Changes to a minibinder against a response regulatory domain-containing protein

The target is a response regulatory domain-containing protein: MLVVDDNKVIRQLIRVNLELEGIEVVTAADGAECLEVVHQVRPDLVTLDVAMPRLDGLRAAARLRSDPRTRDLPLAIISACTRYEVESGLEVGVDAFLAKPFEPGELVRVVRQLIERRRRGSGGRDGVSGGGTSEGSDLGGAERAAGHASG

Starting binder: SRRRLRRERKRLLREFSKVLEETLSLLEELMRRNGNSPRNRRFARRLFRFADKYFHVADNEEDFDEEEEEEFAEELEDFREFRRELKRQLQ

The predicted pose of the binder on its target:
């Protein structure tokens, strides 16, 4: 999986907690690095911190959703989980939220659940009977006032 | 005295950050040595709680009152004790 956070200490803390649970982790320092490496790493899940300089986690998630190669990639947002951040993440189509402060056990549990959902979805037992459900999330809904949200 | 409390907050945050970085390095060395053990998992969870306390204070840029300063200084002392515990495990 890929962990994206601009704070080196937080990034490494998340990494060691996941690696001690047997999860293989690659890291990126910002949203731009995330977008650069995601096609080479081919992770089964990405976690994105919201509060990053230049390209925040919600904008990085939107870009991942707009690219056909990554639009189905499981995404989790780590944030203060303000009402605005949650609403924006739902409009972008993120799969999970981790509210700060969070317990490392909750992080591991959410990561494992999302990885397992991807494996079952890839297994394709029933084929594509609900195939029309992947309406591209329209980014227009998050356009309110240049996204200054600022909580 | 508000100036004193601002200086103490800054000093305590610097020391906490330094202990945090060193303790993380110690944990990484323990992971190289002992792998994915239940003890290392407990250490990682404890380290995460100390980091969470640090960021709670650092992100809240308001000055300490005297009770908050005392509580944070006590937390730093607990963190130093945790660091000593990790150092003992490496010997």
């Amino acid at each position: 999986m890929l962990v994206v956070d601009d704070n080196k200490v937080i990034r490494q803390l998340i990494r060691v907690n996941l690696e001690l649970e047997g999860i293989e982790v690659v890291t990126a320092a910002d949203g731009a690095e995330c977008l650069e490496v995601v096609h080479q790493v081919r992770p089964d899940l990405v976690t994105l911190d919201v509060a990053m300089p230049r390209l925040d986690g919600l904008r990085a998630a939107a870009r991942l959703r707009s690219d056909p190669r990554t639009r189905d990639l499981p995404l989790a947002i780590i944030s203060a989980c303000t009402r605005y951040e949650v609403e924006s993440g739902l409009e972008v189509g993120v799969d999970a939220f981790l509210a700060k402060p969070f317990e490392p056990g909750e992080l591991v549990r959410v990561v494992r659940q999302l990885i397992e959902r991807r494996r079952r979805g890839s297994g394709g037992r029933d084929g594509v009977s609900g195939g029309g459900t992947s309406e591209g999330s329209d980014l227009g809904g998050a356009e309110r006032a240049a996204g200054h949200a600022s909580g | 005295s508000r100036r004193r409390l601002r200086r103490e907050r800054k000093r305590l945050l610097r020391e906490f950050s330094k202990v945090l970085e060193e303790t993380l390095s110690l944990l990484e060395e323990l992971m190289r040595r002992n792998g994915n053990s239940p003890r290392n998992r407990r250490f990682a969870r404890r380290l995460f709680r100390f980091a969470d306390k640090y960021f709670h204070v650092a992100d809240n840029e308001e000055d300490f009152d005297e009770e908050e300063e005392e509580e944070f200084a006590e937390e730093l002392e607990d963190f130093r004790e945790f660091r000593r515990e990790l150092k003992r495990q490496l010997q």

All structures and binding effects here are computed rather than measured, so they may be mistaken.

With E28W, predicted binding is much weaker than for the starting design. Binder E28, on helix 1, forms a salt bridge with target R15. Tryptophan has no charge to continue that pairing, a plausible cost, although the variant cannot be placed reliably on the target.

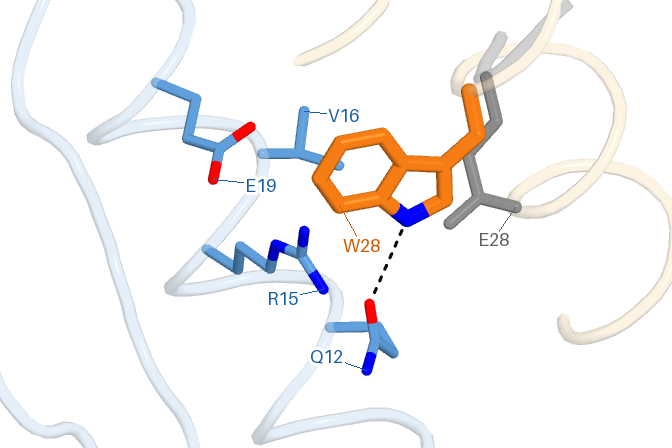
E28W beside target Q12, R15, V16 and E19, with the old side chain gray, the new one orange and target residues blue. These views use one predicted model apiece and draw its polar contacts as dashes; a bond that most other predictions lack is treated as absent in the text.

L47P makes predicted binding far weaker. Binder L47 lies in helix 2 against target L13. No dependable binding mode emerges, but proline lacks a backbone amide hydrogen and probably disturbs the helix as well as removing a nonpolar contact.

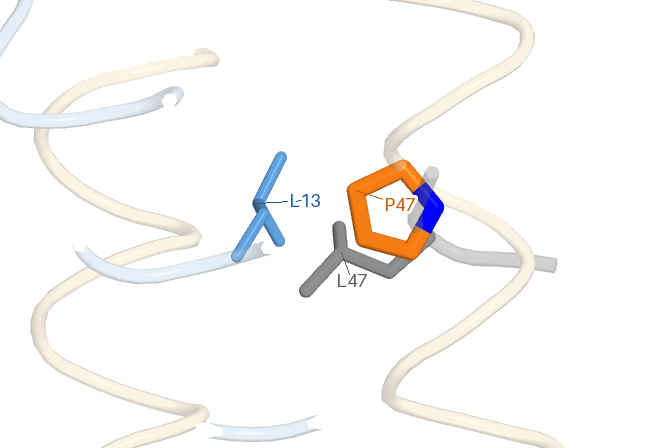
L47P next to target L13.

For E28N+G35S+L47W, predicted binding is again much weaker. The changes remove the acid paired with target R15, add a side chain to a loop that grazes target L20, and enlarge the residue facing target L13. The modelled complex is too uncertain to show which matters most.

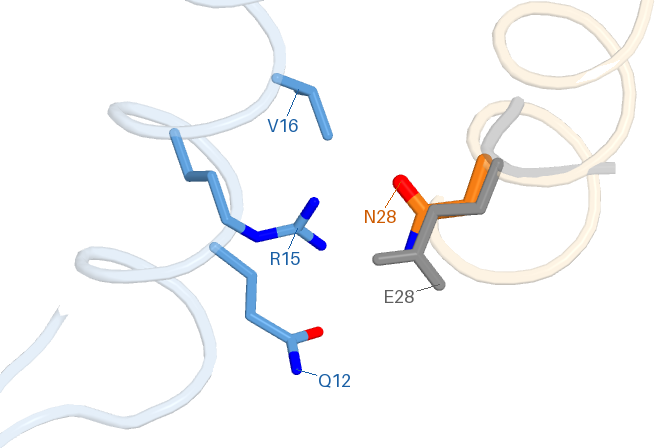
E28N overlaid on the earlier pose, with target Q12, R15 and V16.

N36I+L47G gives weaker predicted binding. In the binder's loop, I36 still rests on target L20 but cannot make asparagine's hydrogen bond to the backbone of target E19. Binder G47 hardly reaches target L13. New contacts, a salt bridge from binder E21 to target K8 and packing of binder L24 against target L13, apparently fail to compensate.

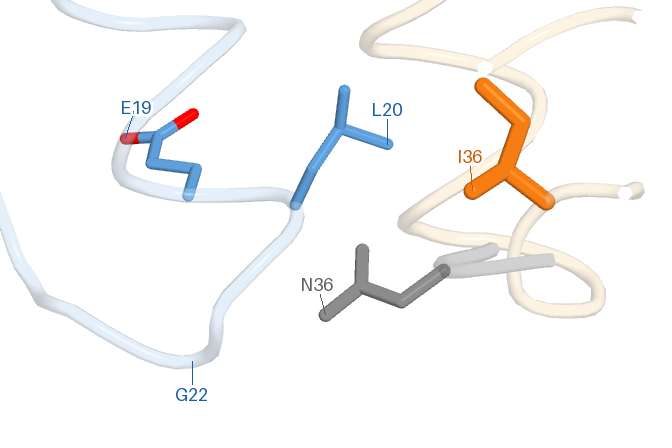
N36I near target E19, L20 and G22.

L24F+A51L is predicted to bind much more weakly. Binder L24 on helix 1 originally meets target V16, while A51 on helix 2 just brushes target L13. Two larger side chains may crowd this nonpolar patch, though there is no trustworthy structure to confirm it.

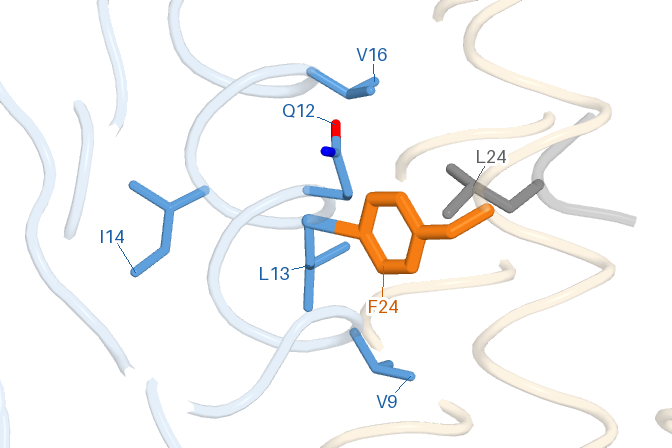
L24F among target V9, Q12, L13, I14 and V16.

With L24D+M31A+R42E, predicted binding is weaker. Binder position 24 shifts from target V16 to Q12. Where M31 covered target V16 and L20, alanine only skims L20. Position 42 has no consistent partner in either form. Lost nonpolar coverage is a likely cause, despite gains such as binder L27 reaching target V16. The starting design remains the current lead.

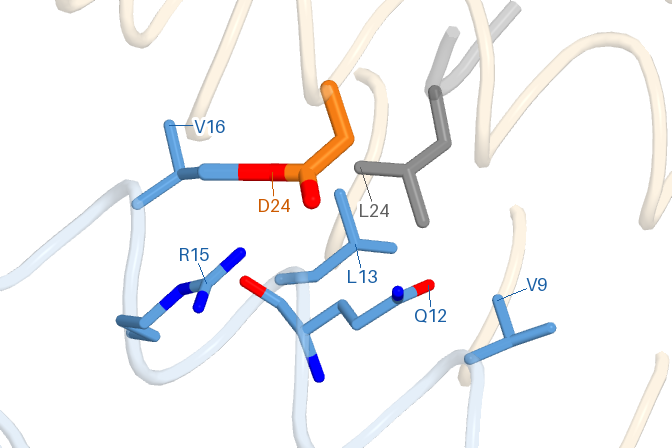
L24D with target V9, Q12, L13, R15 and V16.

D52N makes predicted binding much stronger. This helix 2 position keeps its contact with target P101 and adds a hydrogen bond to the backbone of target F102. Asparagine is about the size of aspartate but is neutral and can donate a hydrogen bond, which probably suits this target loop better. Elsewhere, the backbone of binder A44 gains a hydrogen bond to target N17, and binder F55 leaves target N7. This variant becomes the current lead.

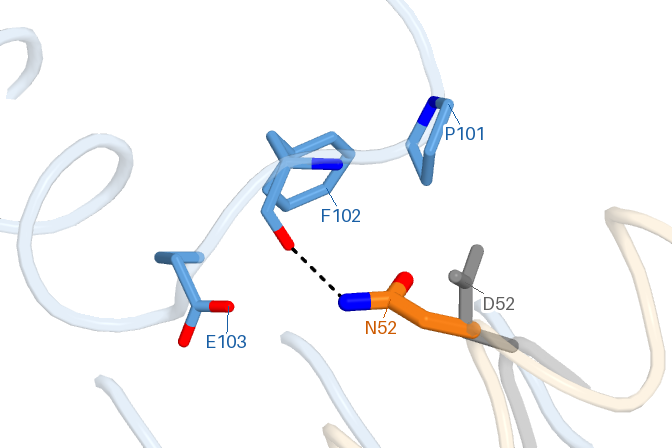
D52N beside target P101, F102 and E103.

Adding G35W+A44S+L47Y leaves predicted binding far weaker than for the current lead. All three binder residues grow: G35 near target L20, A44 against target N17 and L47 against target L13. Crowding is plausible, but the variant's position on the target is unresolved.

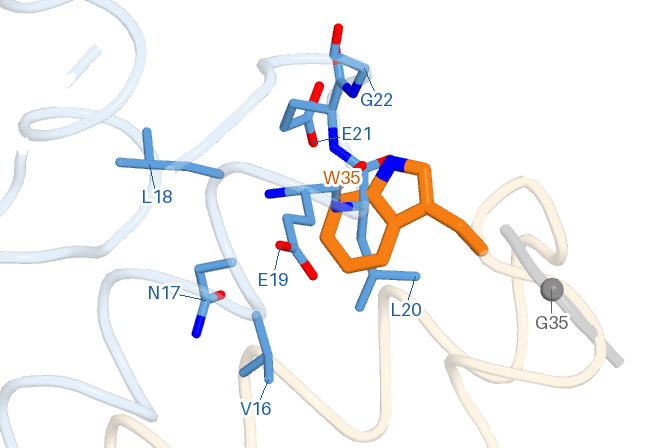
G35W overlaid on the earlier pose, with target V16 through G22.

R41H+A44S+F55E also yields much weaker predicted binding. Binder H41 hydrogen-bonds to the backbone of target L20, which arginine only grazed. S44 hydrogen-bonds to target N17 but loses alanine's packing and backbone bond there. E55 retains phenylalanine's contact with target I10 and pairs with target K100, yet sits near the acidic target residues D5 and D49. Repulsion there or altered seating at N17 could contribute, but the effects cannot be separated.

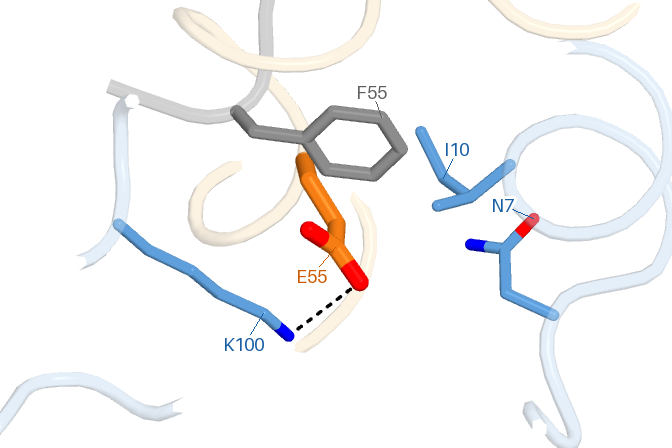
F55E near target N7, I10 and K100.

With F48L+F55R, both on helix 2, predicted binding is stronger. Binder L48 touches the same target residues as phenylalanine did: L13, I14, N17, F102 and P104. R55 stays against target I10 and forms salt bridges with target D5, D6 and D49, though it approaches the positive target K100. Binder N52 moves its packing from target P101 to F102. A better fit for leucine, the new charge pairs, or both may be responsible. Both changes join the current lead.

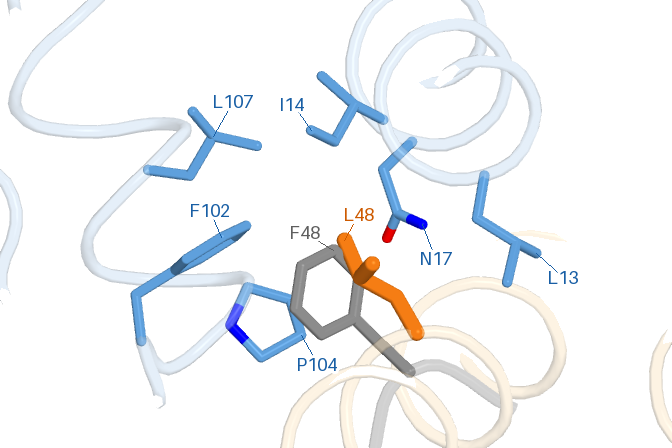
F48L among target L13, I14, N17, F102, P104 and L107.

A44L weakens predicted binding. The binder's backbone bond to target N17 survives, and leucine reaches from helix 2 to target V16 and L20. However, binder M31 loses those same two partners, suggesting that the larger side chain displaces a useful neighbor. A new hydrogen bond from binder R41 to the backbone of target L20 does not appear to offset this, and alanine stays.

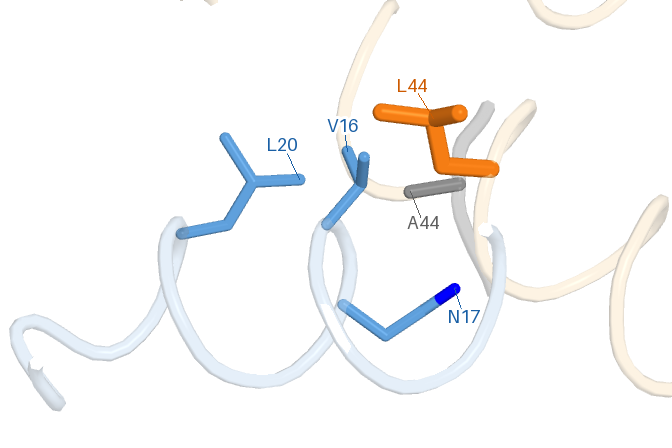
A44L with target V16, N17 and L20.

After R55D, predicted binding is essentially unchanged. Aspartate gives up the salt bridges to target D5, D6 and D49, but pairs with target K100, hydrogen-bonds to target N7 and still touches target I10. This patch carries both charges, so one set of interactions seems able to replace the other. The current lead keeps R55.

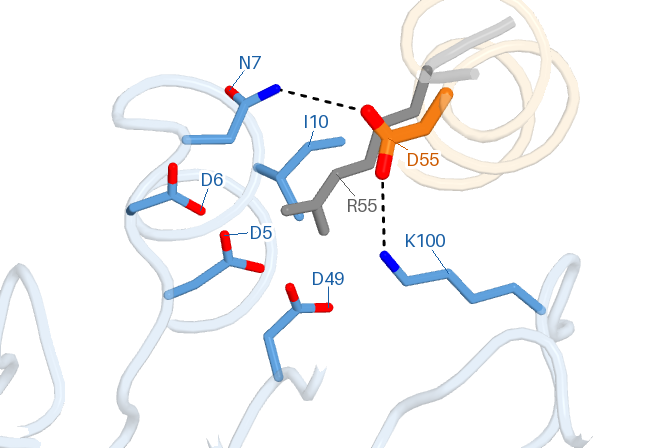
R55D among target D5, D6, N7, I10, D49 and K100.

S25D+L48F+R55F has weaker predicted binding. Binder position 25, on helix 1, makes no lasting target contact, and the other changes restore the original phenylalanines. F55 keeps target I10 but loses the salt bridges. F48 retains leucine's partners, yet binder R49 stops packing against target E103 and P104, and N52 shifts from target F102 back to P101. This supports L48 and R55 as a pair without distinguishing them.

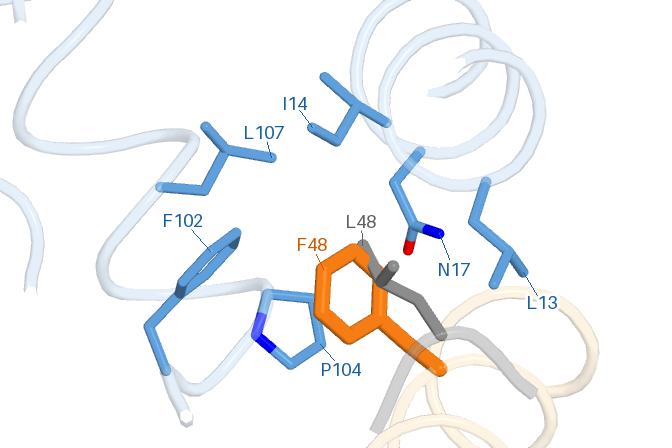
L48F with target L13, I14, N17, F102, P104 and L107.

M31R+D59E+E69K strengthens predicted binding. Binder R31 preserves methionine's packing against target V16 and L20 and adds a salt bridge to target E19, despite the nearby target R15. On helix 2, D59 scarcely met target N7, whereas the longer E59 pairs with target K100. Position 69, on helix 3, has no steady contact before or after. The new salt bridges may outweigh the loss of binder R55's bridge to target D6 and R49's packing against target E103. All three changes enter the current lead.

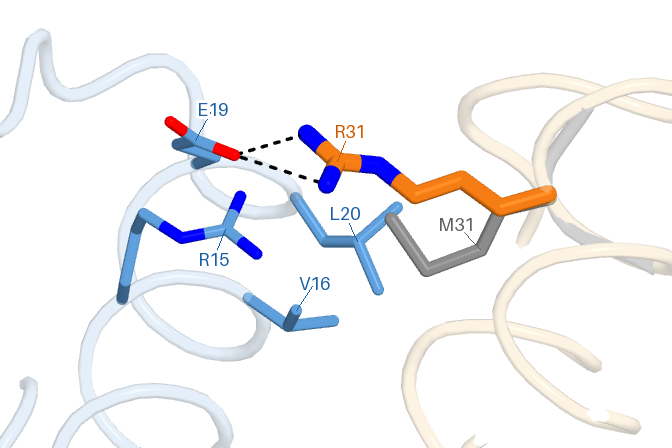
M31R, with the old binder overlaid on the new pose, beside target R15, V16, E19 and L20.

With R31M+L48F, predicted binding is much weaker. Binder M31 still covers target V16 and L20 but cannot form the salt bridge to target E19. F48 loses contact with target N17, binder R49 no longer packs against target P104, and N52 again slips from target F102 to P101. The recurring shift suggests that phenylalanine seats helix 2 less well against this loop, although position 48 is never changed alone.

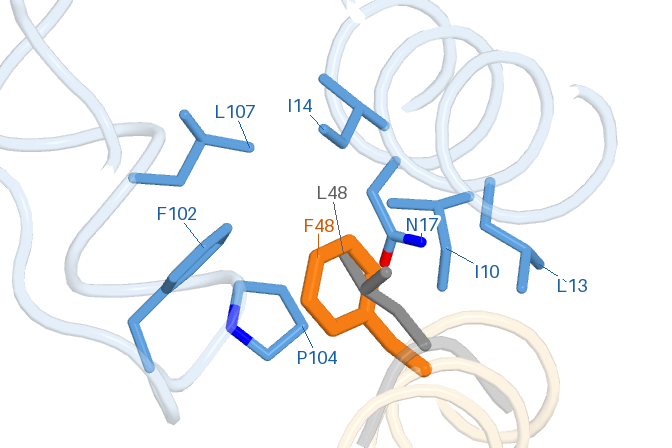
L48F among target I10, L13, I14, N17, F102, P104 and L107.

The best design overall carries M31R+F48L+D52N+F55R+D59E+E69K. Its interface is modelled with confidence, and its predicted binding is much stronger than that of the start.

Final binder: SRRRLRRERKRLLREFSKVLEETLSLLEELRRRNGNSPRNRRFARRLLRFANKYRHVAENEEDFDEEEKEEFAEELEDFREFRRELKRQLQ

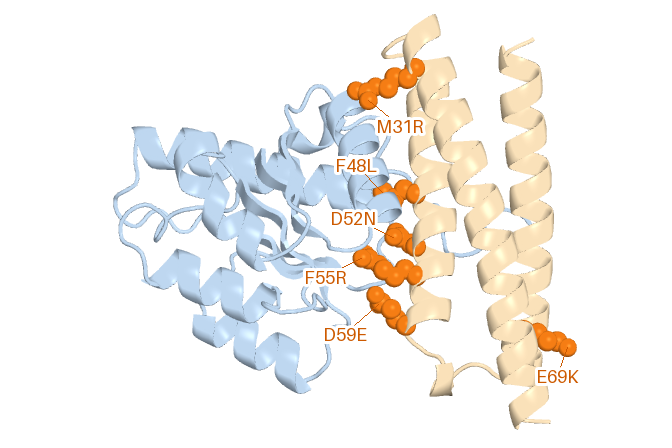
The final complex, with the target pale blue, the binder pale orange and side chains that differ from the start as orange spheres.

The predictions favor a binder that covers the target's nonpolar surface with moderately sized side chains: L24 and L47 against target L13, and L48 among target L13, I14, F102 and P104. The clearest single gain is binder N52, a neutral amide bonded to the backbone of target F102. Binder position 44 appears best left small, with its backbone bonded to target N17.

Around this core, the favored design pairs binder E28 with target R15, R31 with target E19, and E59 with target K100, though the last two arrive together. Binder position 55 accepts arginine facing the target's acids or aspartate facing target K100. The predictions argue against tryptophan at 28, leucine at 44 and proline at 47. Less certainly, because the evidence comes from combined changes, they also discourage large aromatics at 24, 47 and 48, and stripping away the packing at 24, 31 and 47.